Computed binding of minibinder variants to an actinomycete cupin

The target was a cupin from Actinomycetes, which may be one domain of a longer protein.

Target sequence: MGHVFRKGEIGRSPGGTLTFEGGRYGADVSFFLLDAEAGHGPKPHTHPYGEVFGLRSGAARFTVGDATVEAGPGDIVVAEPGEPHGFVSLGPDRLDMACIHAHGHMVTEWLPEQT

Starting binder, a minibinder: SEADLTPEERALFREALRQFANSPEFRLGGITFRPLPGASNPAISPEAREAVVRRALDYLKNPG

A model of the two together, with the target as the first chain:
């Protein structure tokens, strides 16, 4: 049966980012709804599945594999399964972005620490 | 060292370390964290385990 999750029913990360794992409800996707200040964003990491970033407002600098790209409103960025990626919100506007994980549960794999 | 963690962060840190002691992966803040396939053995060094958990906490603050 379909379900509407009202604001307040959806979990948030310790930093306040809305987090949804669709697997418990028969959906094969999970996502963050990001609202990030300038300078914020995750350090490089991987997932065993692909991730799609859809930018609604603001701008970010992404590292994806060996590439560095800046993205703005309307842009889509894709990290393939196992592909290292991270980003930083560039400002001055807050980064409003959906981070869509191609799996019903969120799994994050850490790169070995260099130093 | 837990000195720079808030009480909530400290609770998460300790829980992750408890899980990590029994498994190469742990679940924190609704996210599963695990090493890359074939990654080094973080179980050898308490410092390495703590570093992994701190990265997980940082990710939870600034996820994507």
């Amino acid at each position: 049966m379909g379900h509407v999750f009202r604001k307040g029913e959806i979990g948030r990360s310790p930093g306040g980012t809305l987090t949804f794992e669709g697997g418990r409800y028969g959906a094969d996707v999970s996502f963050f709804l990001l609202d990030a200040e300038a300078g914020h964003g995750p350090k490089p990491h991987t997932h065993p599945y692909g991730e799609v970033f859809g930018l609604r407002s603001g701008a970010a600098r992404f590292t994806v594999g060996d590439a560095t790209v800046e993205a703005g409103p309307g842009d889509i960025v894709v990290a393939e399964p196992g592909e290292p990626h991270g980003f930083v919100s560039l400002g001055p506007d807050r980064l409003d972005m959906a981070c869509i994980h191609a799996h019903g549960h969120m799994v994050t794999e850490w790169l070995p620490e260099q130093t | 060292s837990e000195a720079d963690l808030t009480p909530e962060e400290r609770a998460l840190f300790r829980e992750a370390l408890r899980q990590f002691a029994n498994s190469p992966e742990f679940r924190l803040g609704g996210i599963t964290f695990r090493p890359l396939p074939g990654a080094s053995n973080p179980a050898i060094s308490p410092e390495a385990r703590e570093a992994v958990v701190r990265r997980a906490l940082d990710y939870l603050k600034n996820p994507g």

All structures, and all effects on binding described here, came from a structure prediction model; they are presumably reasonable guesses, and none was measured.

1. The A51R/N62H variant, built on the starting binder as the first reference and modelled in complex with the target, was seemingly a stronger binder. Binder residue 51 lies in the second helix, where A51 had no steady contact with the target; R51 packed against target T115. Residue 62 lies in the loop after that helix. N62 had hydrogen-bonded to target H40, and H62 gave up that bond but still packed against H40 and G41. The longer arginine side chain probably helped by reaching the target, though the two changes were not separated. This mutant became the reference.

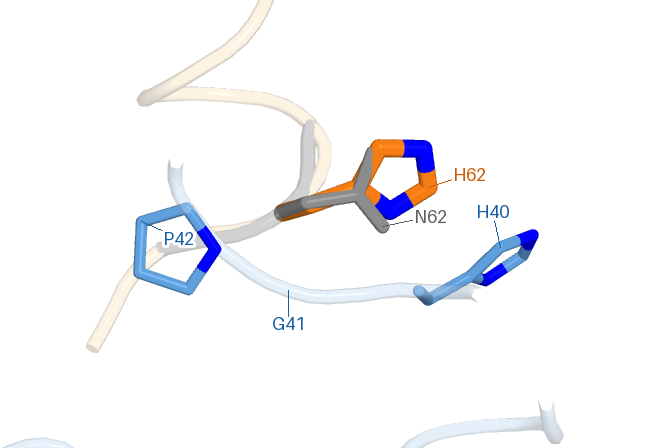
Close-up of N62H with target residues H40, G41 and P42 (old side chain gray, new one orange, target blue). These views use one predicted model apiece and draw its polar contacts as dashes; a bond that most other predictions lack is treated as absent in the text.

2. Our calculations indicated that P35D/L36V disfavored complex formation with the target. P35, at the end of the binder's second strand, had packed against target W110, whereas D35 made only slight contact with it. In the adjoining loop, V36 kept the backbone pairing with W110 and packed against E109, W110 and L111, but lost L36's contacts with T46 and P112. Binder F20 and F26 also came away from W110. A charged aspartate is presumably a poor partner for the large aromatic face of W110. The reference was unchanged.

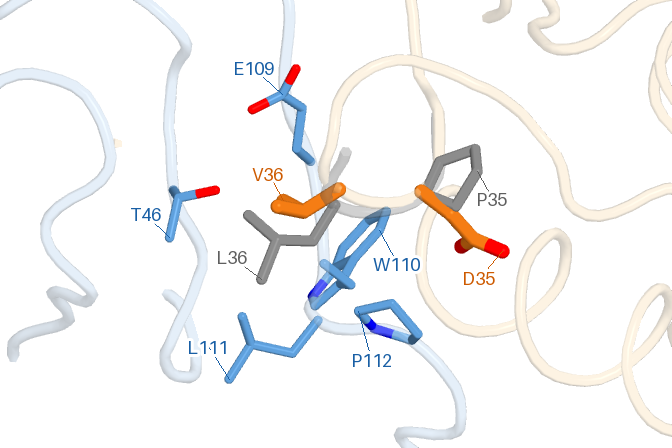
Close-up of P35D and L36V with target residues T46, E109, W110, L111 and P112.

3. The R27D/F33Y variant was built from the reference. Toward the target, it was predicted to be much the weaker binder. R27, in the binder's first strand, had formed a salt bridge with target E21, and F33, in the second strand, had packed against T108 and W110. The model could not place the mutant with confidence, so no new contacts can be read. One possible reason is that tyrosine brought a polar hydroxyl into a contact previously made by a purely nonpolar ring, but R27D changed at the same time and may share the blame. The reference stayed as it was.

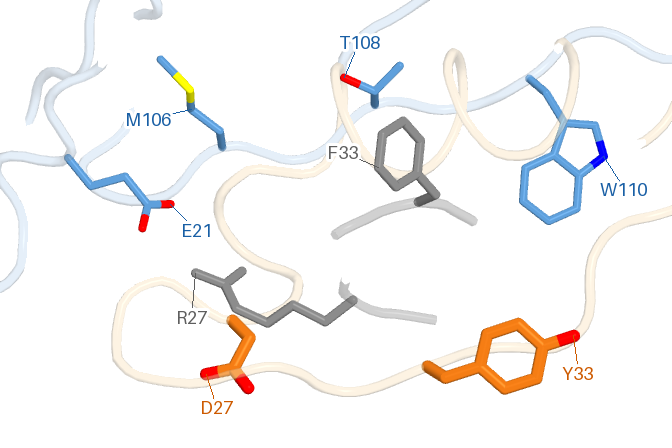
Close-up of R27D and F33Y, laid onto the earlier design's pose, with target residues E21, M106, T108 and W110.

4. R27L/R34F vs. the reference: predicted to be far weaker. R27 again lost its salt bridge with target E21. R34, in the second strand, had formed a salt bridge with E109, packed against P48, V107 and E109, and paired through its backbone with T108 and W110. Once more the model reached no trustworthy placement. Phenylalanine cannot replace the positive charge that R34 offered E109, which may have contributed; the pair of changes does not show how much each cost. The reference was kept.

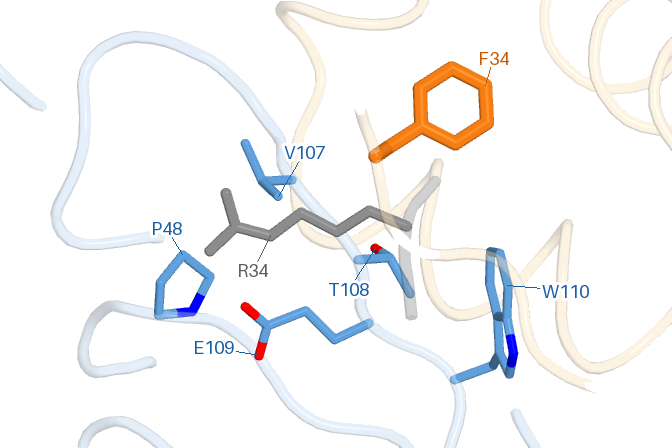
Close-up of R34F, laid onto the earlier design's pose, with target residues P48, V107, T108, E109 and W110.

5. For variant R27E/R55N, predicted target affinity versus the reference was higher. E27 lost the salt bridge with target E21 and only grazed H105. In the second helix, R55 had hydrogen-bonded through its side chain to the backbone of P44; N55 instead hydrogen-bonded to K43. Elsewhere, binder A39 gained packing on P112, V52 gained packing on T115, and the backbone of G64 gained a hydrogen bond to H101. These added contacts may have outweighed the lost salt bridge, which was evidently not indispensable in the model. The contribution of each change remains unknown. This mutant became the new reference.

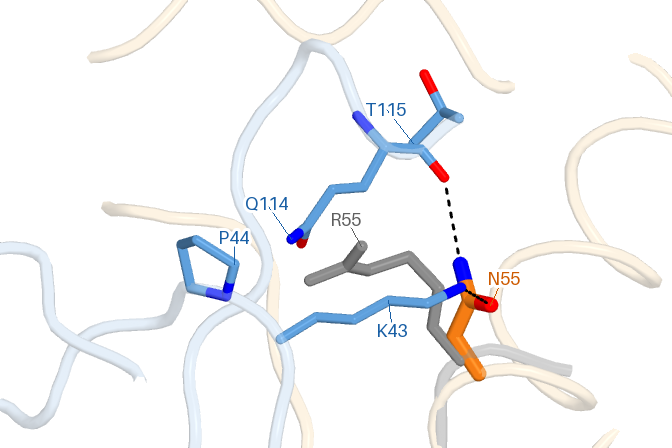
Close-up of R55N with target residues K43, P44, Q114 and T115.

6. Binding to the target under R18E/P35L was predicted to be preserved, with no clear difference from the reference. Residue 18, in the binder's first helix, had no steady target contact before or after the change. L35 packed against target W110, as P35 had. Around it, L36 gained contacts with E109 and L111 but lost T46, while N55 gained W110 and both F20 and F26 lost it. Exchanging one nonpolar side chain for another at position 35 probably kept the character of the contact. The changes were not carried forward at this point.

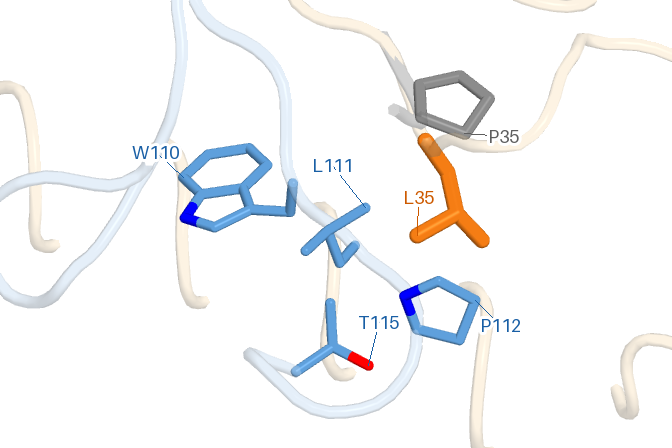
Close-up of P35L with target residues W110, L111, P112 and T115.

7. The P24I/F26L variant, modelled in complex with the target, was seemingly a far weaker binder. P24, in the loop before the first strand, had only grazed target W110, while F26, in that strand, had packed against it. The model gave no reliable placement for the mutant. Leucine lacks phenylalanine's aromatic ring, but loss of the F26–W110 contact does not by itself explain the result, since the previous mutant also lost it without a predicted penalty. The cause therefore stayed open, and the reference did not change.

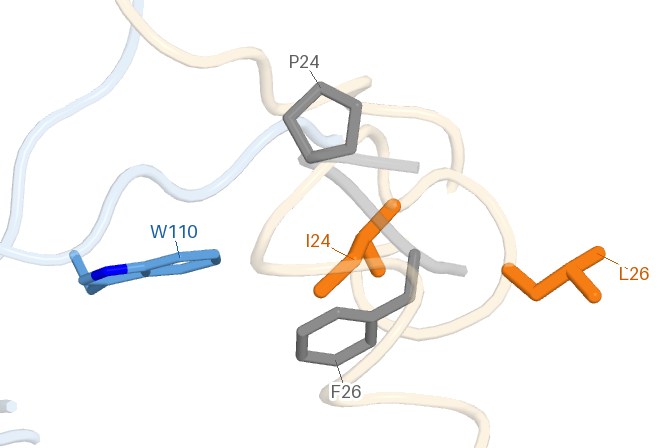
Close-up of P24I and F26L, laid onto the earlier design's pose, with target residue W110.

8. Our calculations indicated that R18E/G29E/P35L favored complex formation with the target. E18 again had no steady target contact, and L35 again packed against W110. E29, in the loop between the two strands, made only slight contact with target P14, where G29 had made none. L36 gained E109 and L111, and N55 gained W110, while F20 and F26 lost W110 and R34 lost V107. Because R18E/P35L alone had been predicted neutral, G29E appeared to make the difference in this combination, although its faint contact hardly explains why. All three changes passed into the new reference.

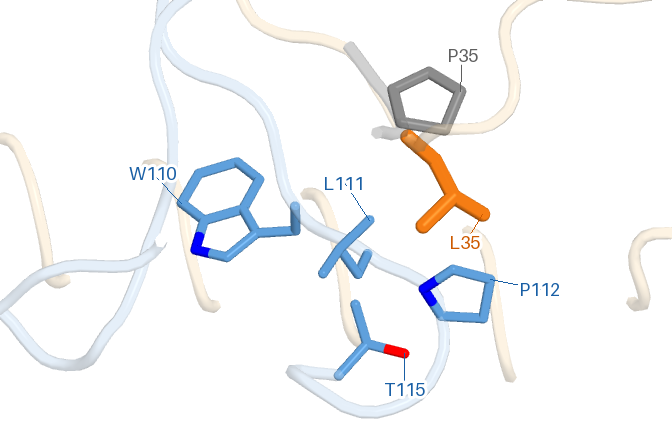
Close-up of P35L, in the variant also carrying R18E and G29E, with target residues W110, L111, P112 and T115.

9. The V52F/H62N variant was built from the reference. Toward the target, it was predicted to be the weaker binder. V52, in the second helix, had packed against target W110 and T115; F52 packed against P112 instead. N62 regained a hydrogen bond to H40 and still packed against H40 and G41. Nearby, L35 lost W110, and N55 lost its side-chain hydrogen bond to the backbone of Q114. The larger ring at position 52 possibly disturbed these neighbors, and the bond at H40 did not make up for it. The reference was retained.

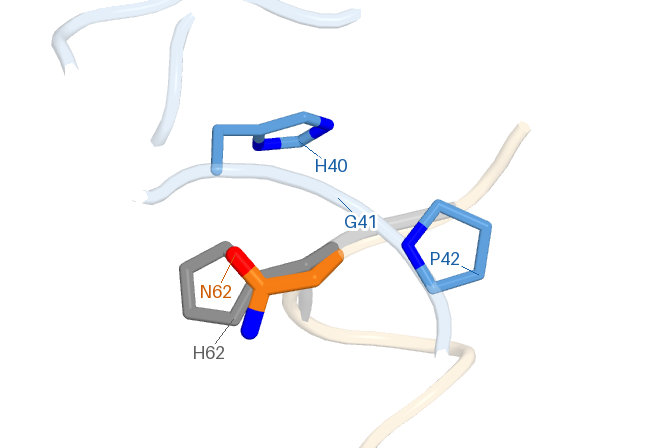
Close-up of H62N with target residues H40, G41 and P42.

10. E27S/F33E/K61L vs. the reference: predicted to be far weaker. E27 had only grazed target H105, and K61, near the end of the second helix, had no steady target contact. F33, by contrast, had packed against T108 and W110. The model offered no dependable placement of the mutant. Glutamate would put a negative charge where a nonpolar ring had sat, a plausible reason for the loss, though the other two changes were not tested apart. The reference remained in place.

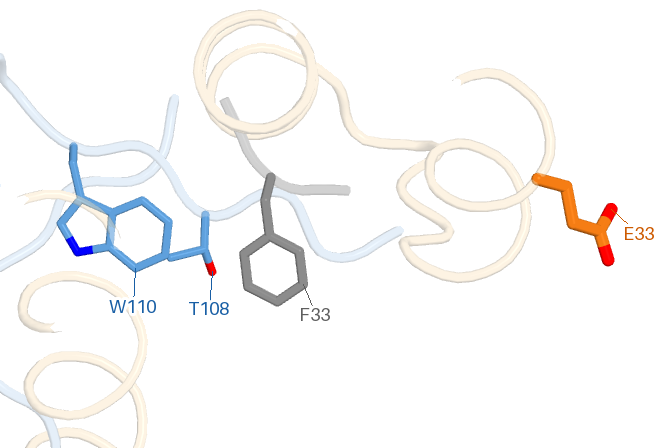
Close-up of F33E, laid onto the earlier design's pose, with target residues T108 and W110.

11. For variant K61S/G64N, predicted target affinity versus the reference was much lower. K61 had no steady target contact, but G64, the binder's last residue, had hydrogen-bonded through its backbone to target H101. With the mutant, the model's placement was too uncertain to interpret. Asparagine adds a side chain where glycine has none, and this may have crowded the chain end; K61S cannot be excluded as a cause. The reference was not replaced.

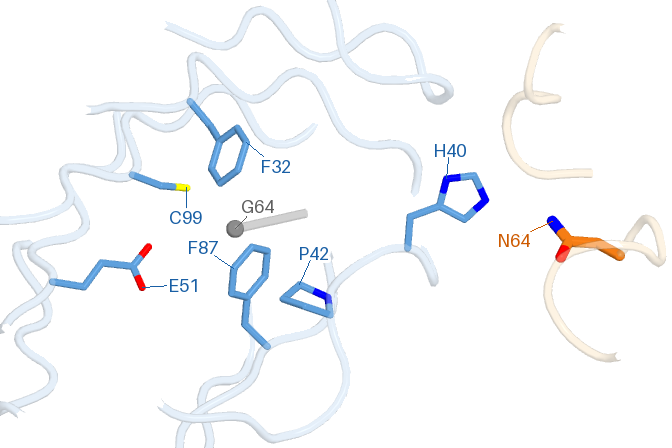
Close-up of G64N, laid onto the earlier design's pose, with target residues F32, H40, P42, E51, F87 and C99.

12. Binding to the target under N55R/H62D was predicted to be severely impaired. N55 had packed against target W110 and hydrogen-bonded through its side chain to the backbone of Q114, while H62 had packed against H40 and G41. No confident arrangement emerged for the mutant. Arginine is much larger than asparagine and may not have fitted the place N55 occupied in this reference, although earlier references had carried R55. The effect of H62D was not separated. The reference stood.

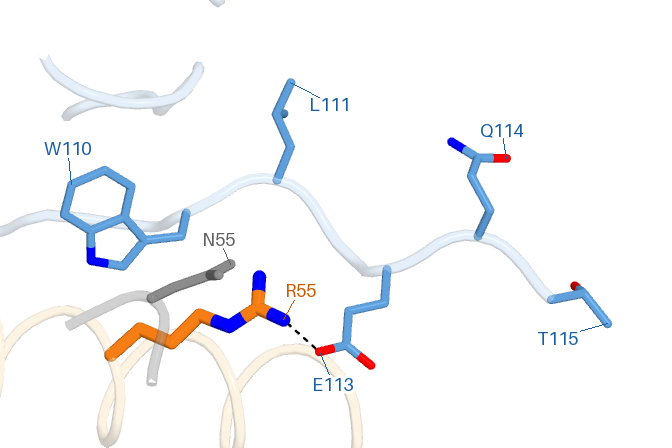
Close-up of N55R with target residues W110, L111, E113, Q114 and T115.

13. The R34Q/L60I variant, modelled in complex with the target, was seemingly a far weaker binder. Here the model did show the new contacts. Q34 kept the backbone pairing with target T108 and W110, packed against V107 and E109, and hydrogen-bonded to E109, but the salt bridge was gone. In the second helix, I60 packed against P14 and lost L60's backbone hydrogen bond to S13. F33 and L35 also lost W110. Neutral glutamine cannot match arginine's charge pairing with E109, a likely part of the loss. The reference was unaltered.

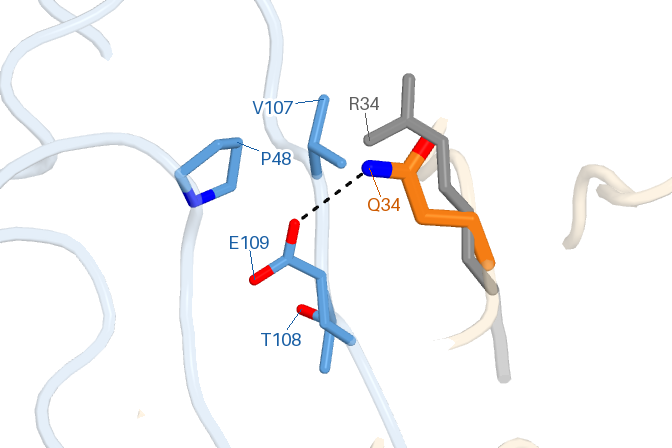
Close-up of R34Q with target residues P48, V107, T108 and E109.

14. Our calculations indicated that F33G/R34W/V52W strongly disfavored complex formation with the target. The reference had F33 packed on target T108 and W110, R34 in its salt bridge with E109, and V52 packed on W110 and T115. The mutant had no placement the model could support. Glycine removed the ring at 33 and tryptophan the charge at 34, losses that probably weighed together; their shares, and that of V52W, cannot be told apart. The reference was held.

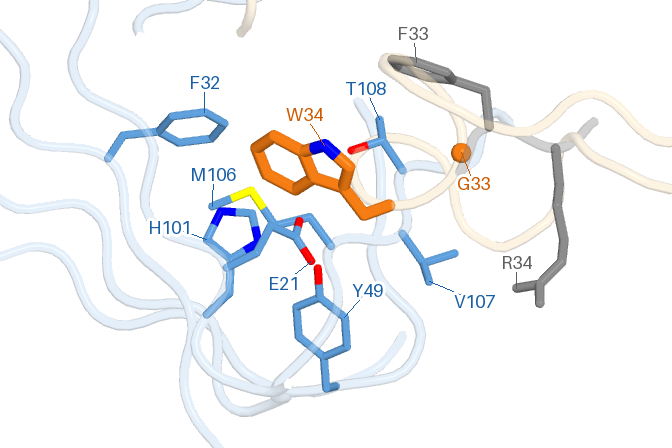
Close-up of F33G and R34W, laid onto the earlier design's pose, with target residues E21, F32, Y49, H101, M106, V107 and T108.

15. The V52A/G64F variant was built from the reference. Toward the target, it was predicted to be much the weaker binder. A52 only grazed target W110 and lost T115. F64 packed against T17 and F32, but the backbone hydrogen bond to H101 disappeared. H62 lost H40 and G41, and P63 lost F32, while R51 gained a hydrogen bond to T115. The bulky F64 probably displaced its loop neighbors, with the smaller A52 as a possible second cause. The reference was carried on unchanged.

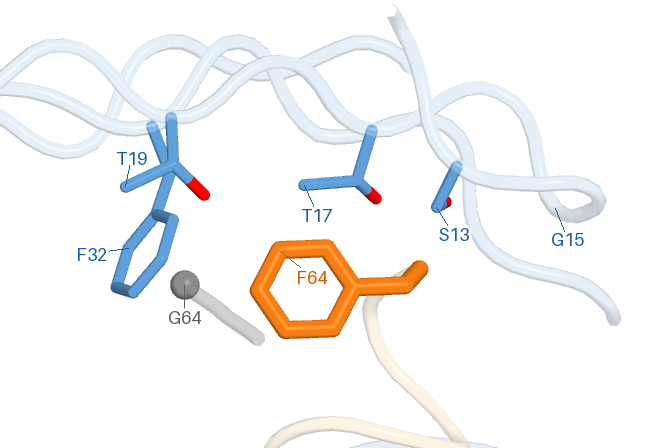
Close-up of G64F, with the old binder laid onto the new pose and target residues S13, G15, T17, T19 and F32 drawn.

16. L35W/L36Y/K61Q vs. the reference: predicted to be weaker. W35 packed against target P112 and T115 instead of W110. Y36 kept its backbone pairing with W110 and its packing on L111, but no longer packed against E109 or W110. Q61 newly touched P14. V52 and A56, in the second helix, both lost W110. The larger aromatic side chains may have shifted the binder away from W110, but the changes were made together. The reference again stayed.

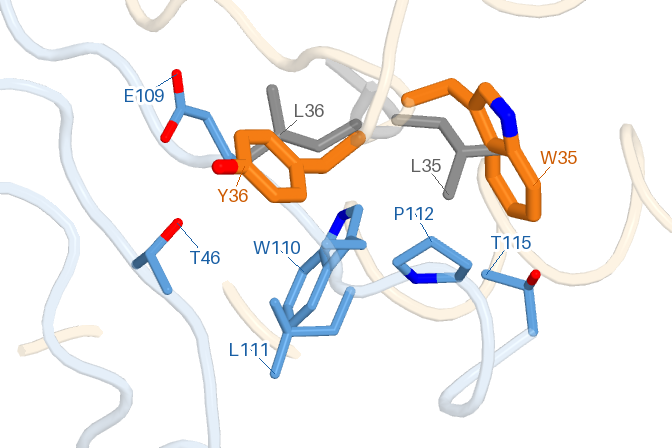
Close-up of L35W and L36Y with target residues T46, E109, W110, L111, P112 and T115.

The best design overall was therefore the R18E/G29E/P35L mutant, which also carried A51R, N62H, R27E and R55N. It was predicted to bind far better than the starting binder.

Final binder: SEADLTPEERALFREALEQFANSPEFELEGITFRLLPGASNPAISPEARERVVRNALDYLKHPG

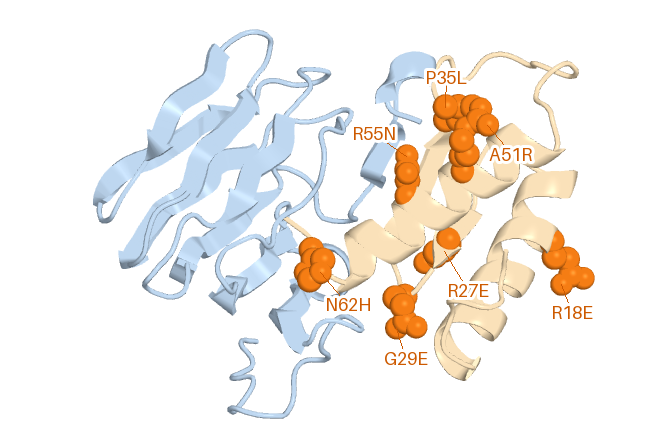
The whole final complex, with the target pale blue, the binder pale orange and the side chains that differ from the start shown as orange spheres.

What the predictions favor on this target is a binder strand lying along target residues M106 to W110, with a helix beside it covering W110 and T115. At position 33 they favor phenylalanine: tyrosine, glutamate and glycine all fell in much weaker mutants. At position 34 they favor arginine, whose charge suits E109; phenylalanine, glutamine and tryptophan fared badly, even when glutamine kept the backbone pairing. Every one of these mutants carried other changes, so the lessons are strong suggestions rather than proofs.

Around W110, the predictions favor nonpolar side chains of moderate size. Leucine or proline served at 35, while aspartate and tryptophan appeared in weaker mutants. Leucine at 36 and valine at 52 were likewise better kept, as both smaller and larger replacements came with losses. At 55, asparagine was favored over arginine in both comparisons, though never alone.

At the chain end, G64 is best left without a side chain, and histidine at 62 seems preferable to asparagine or aspartate, again with companion changes in play. Position 27 need not keep its salt bridge with E21. Acidic residues were accepted at 18 and 29, and G29E was the one change whose benefit a near-identical mutant helped to isolate. Changes to avoid are those that put charge or excess bulk against W110, remove the positive charge facing E109, or crowd the binder's last residues.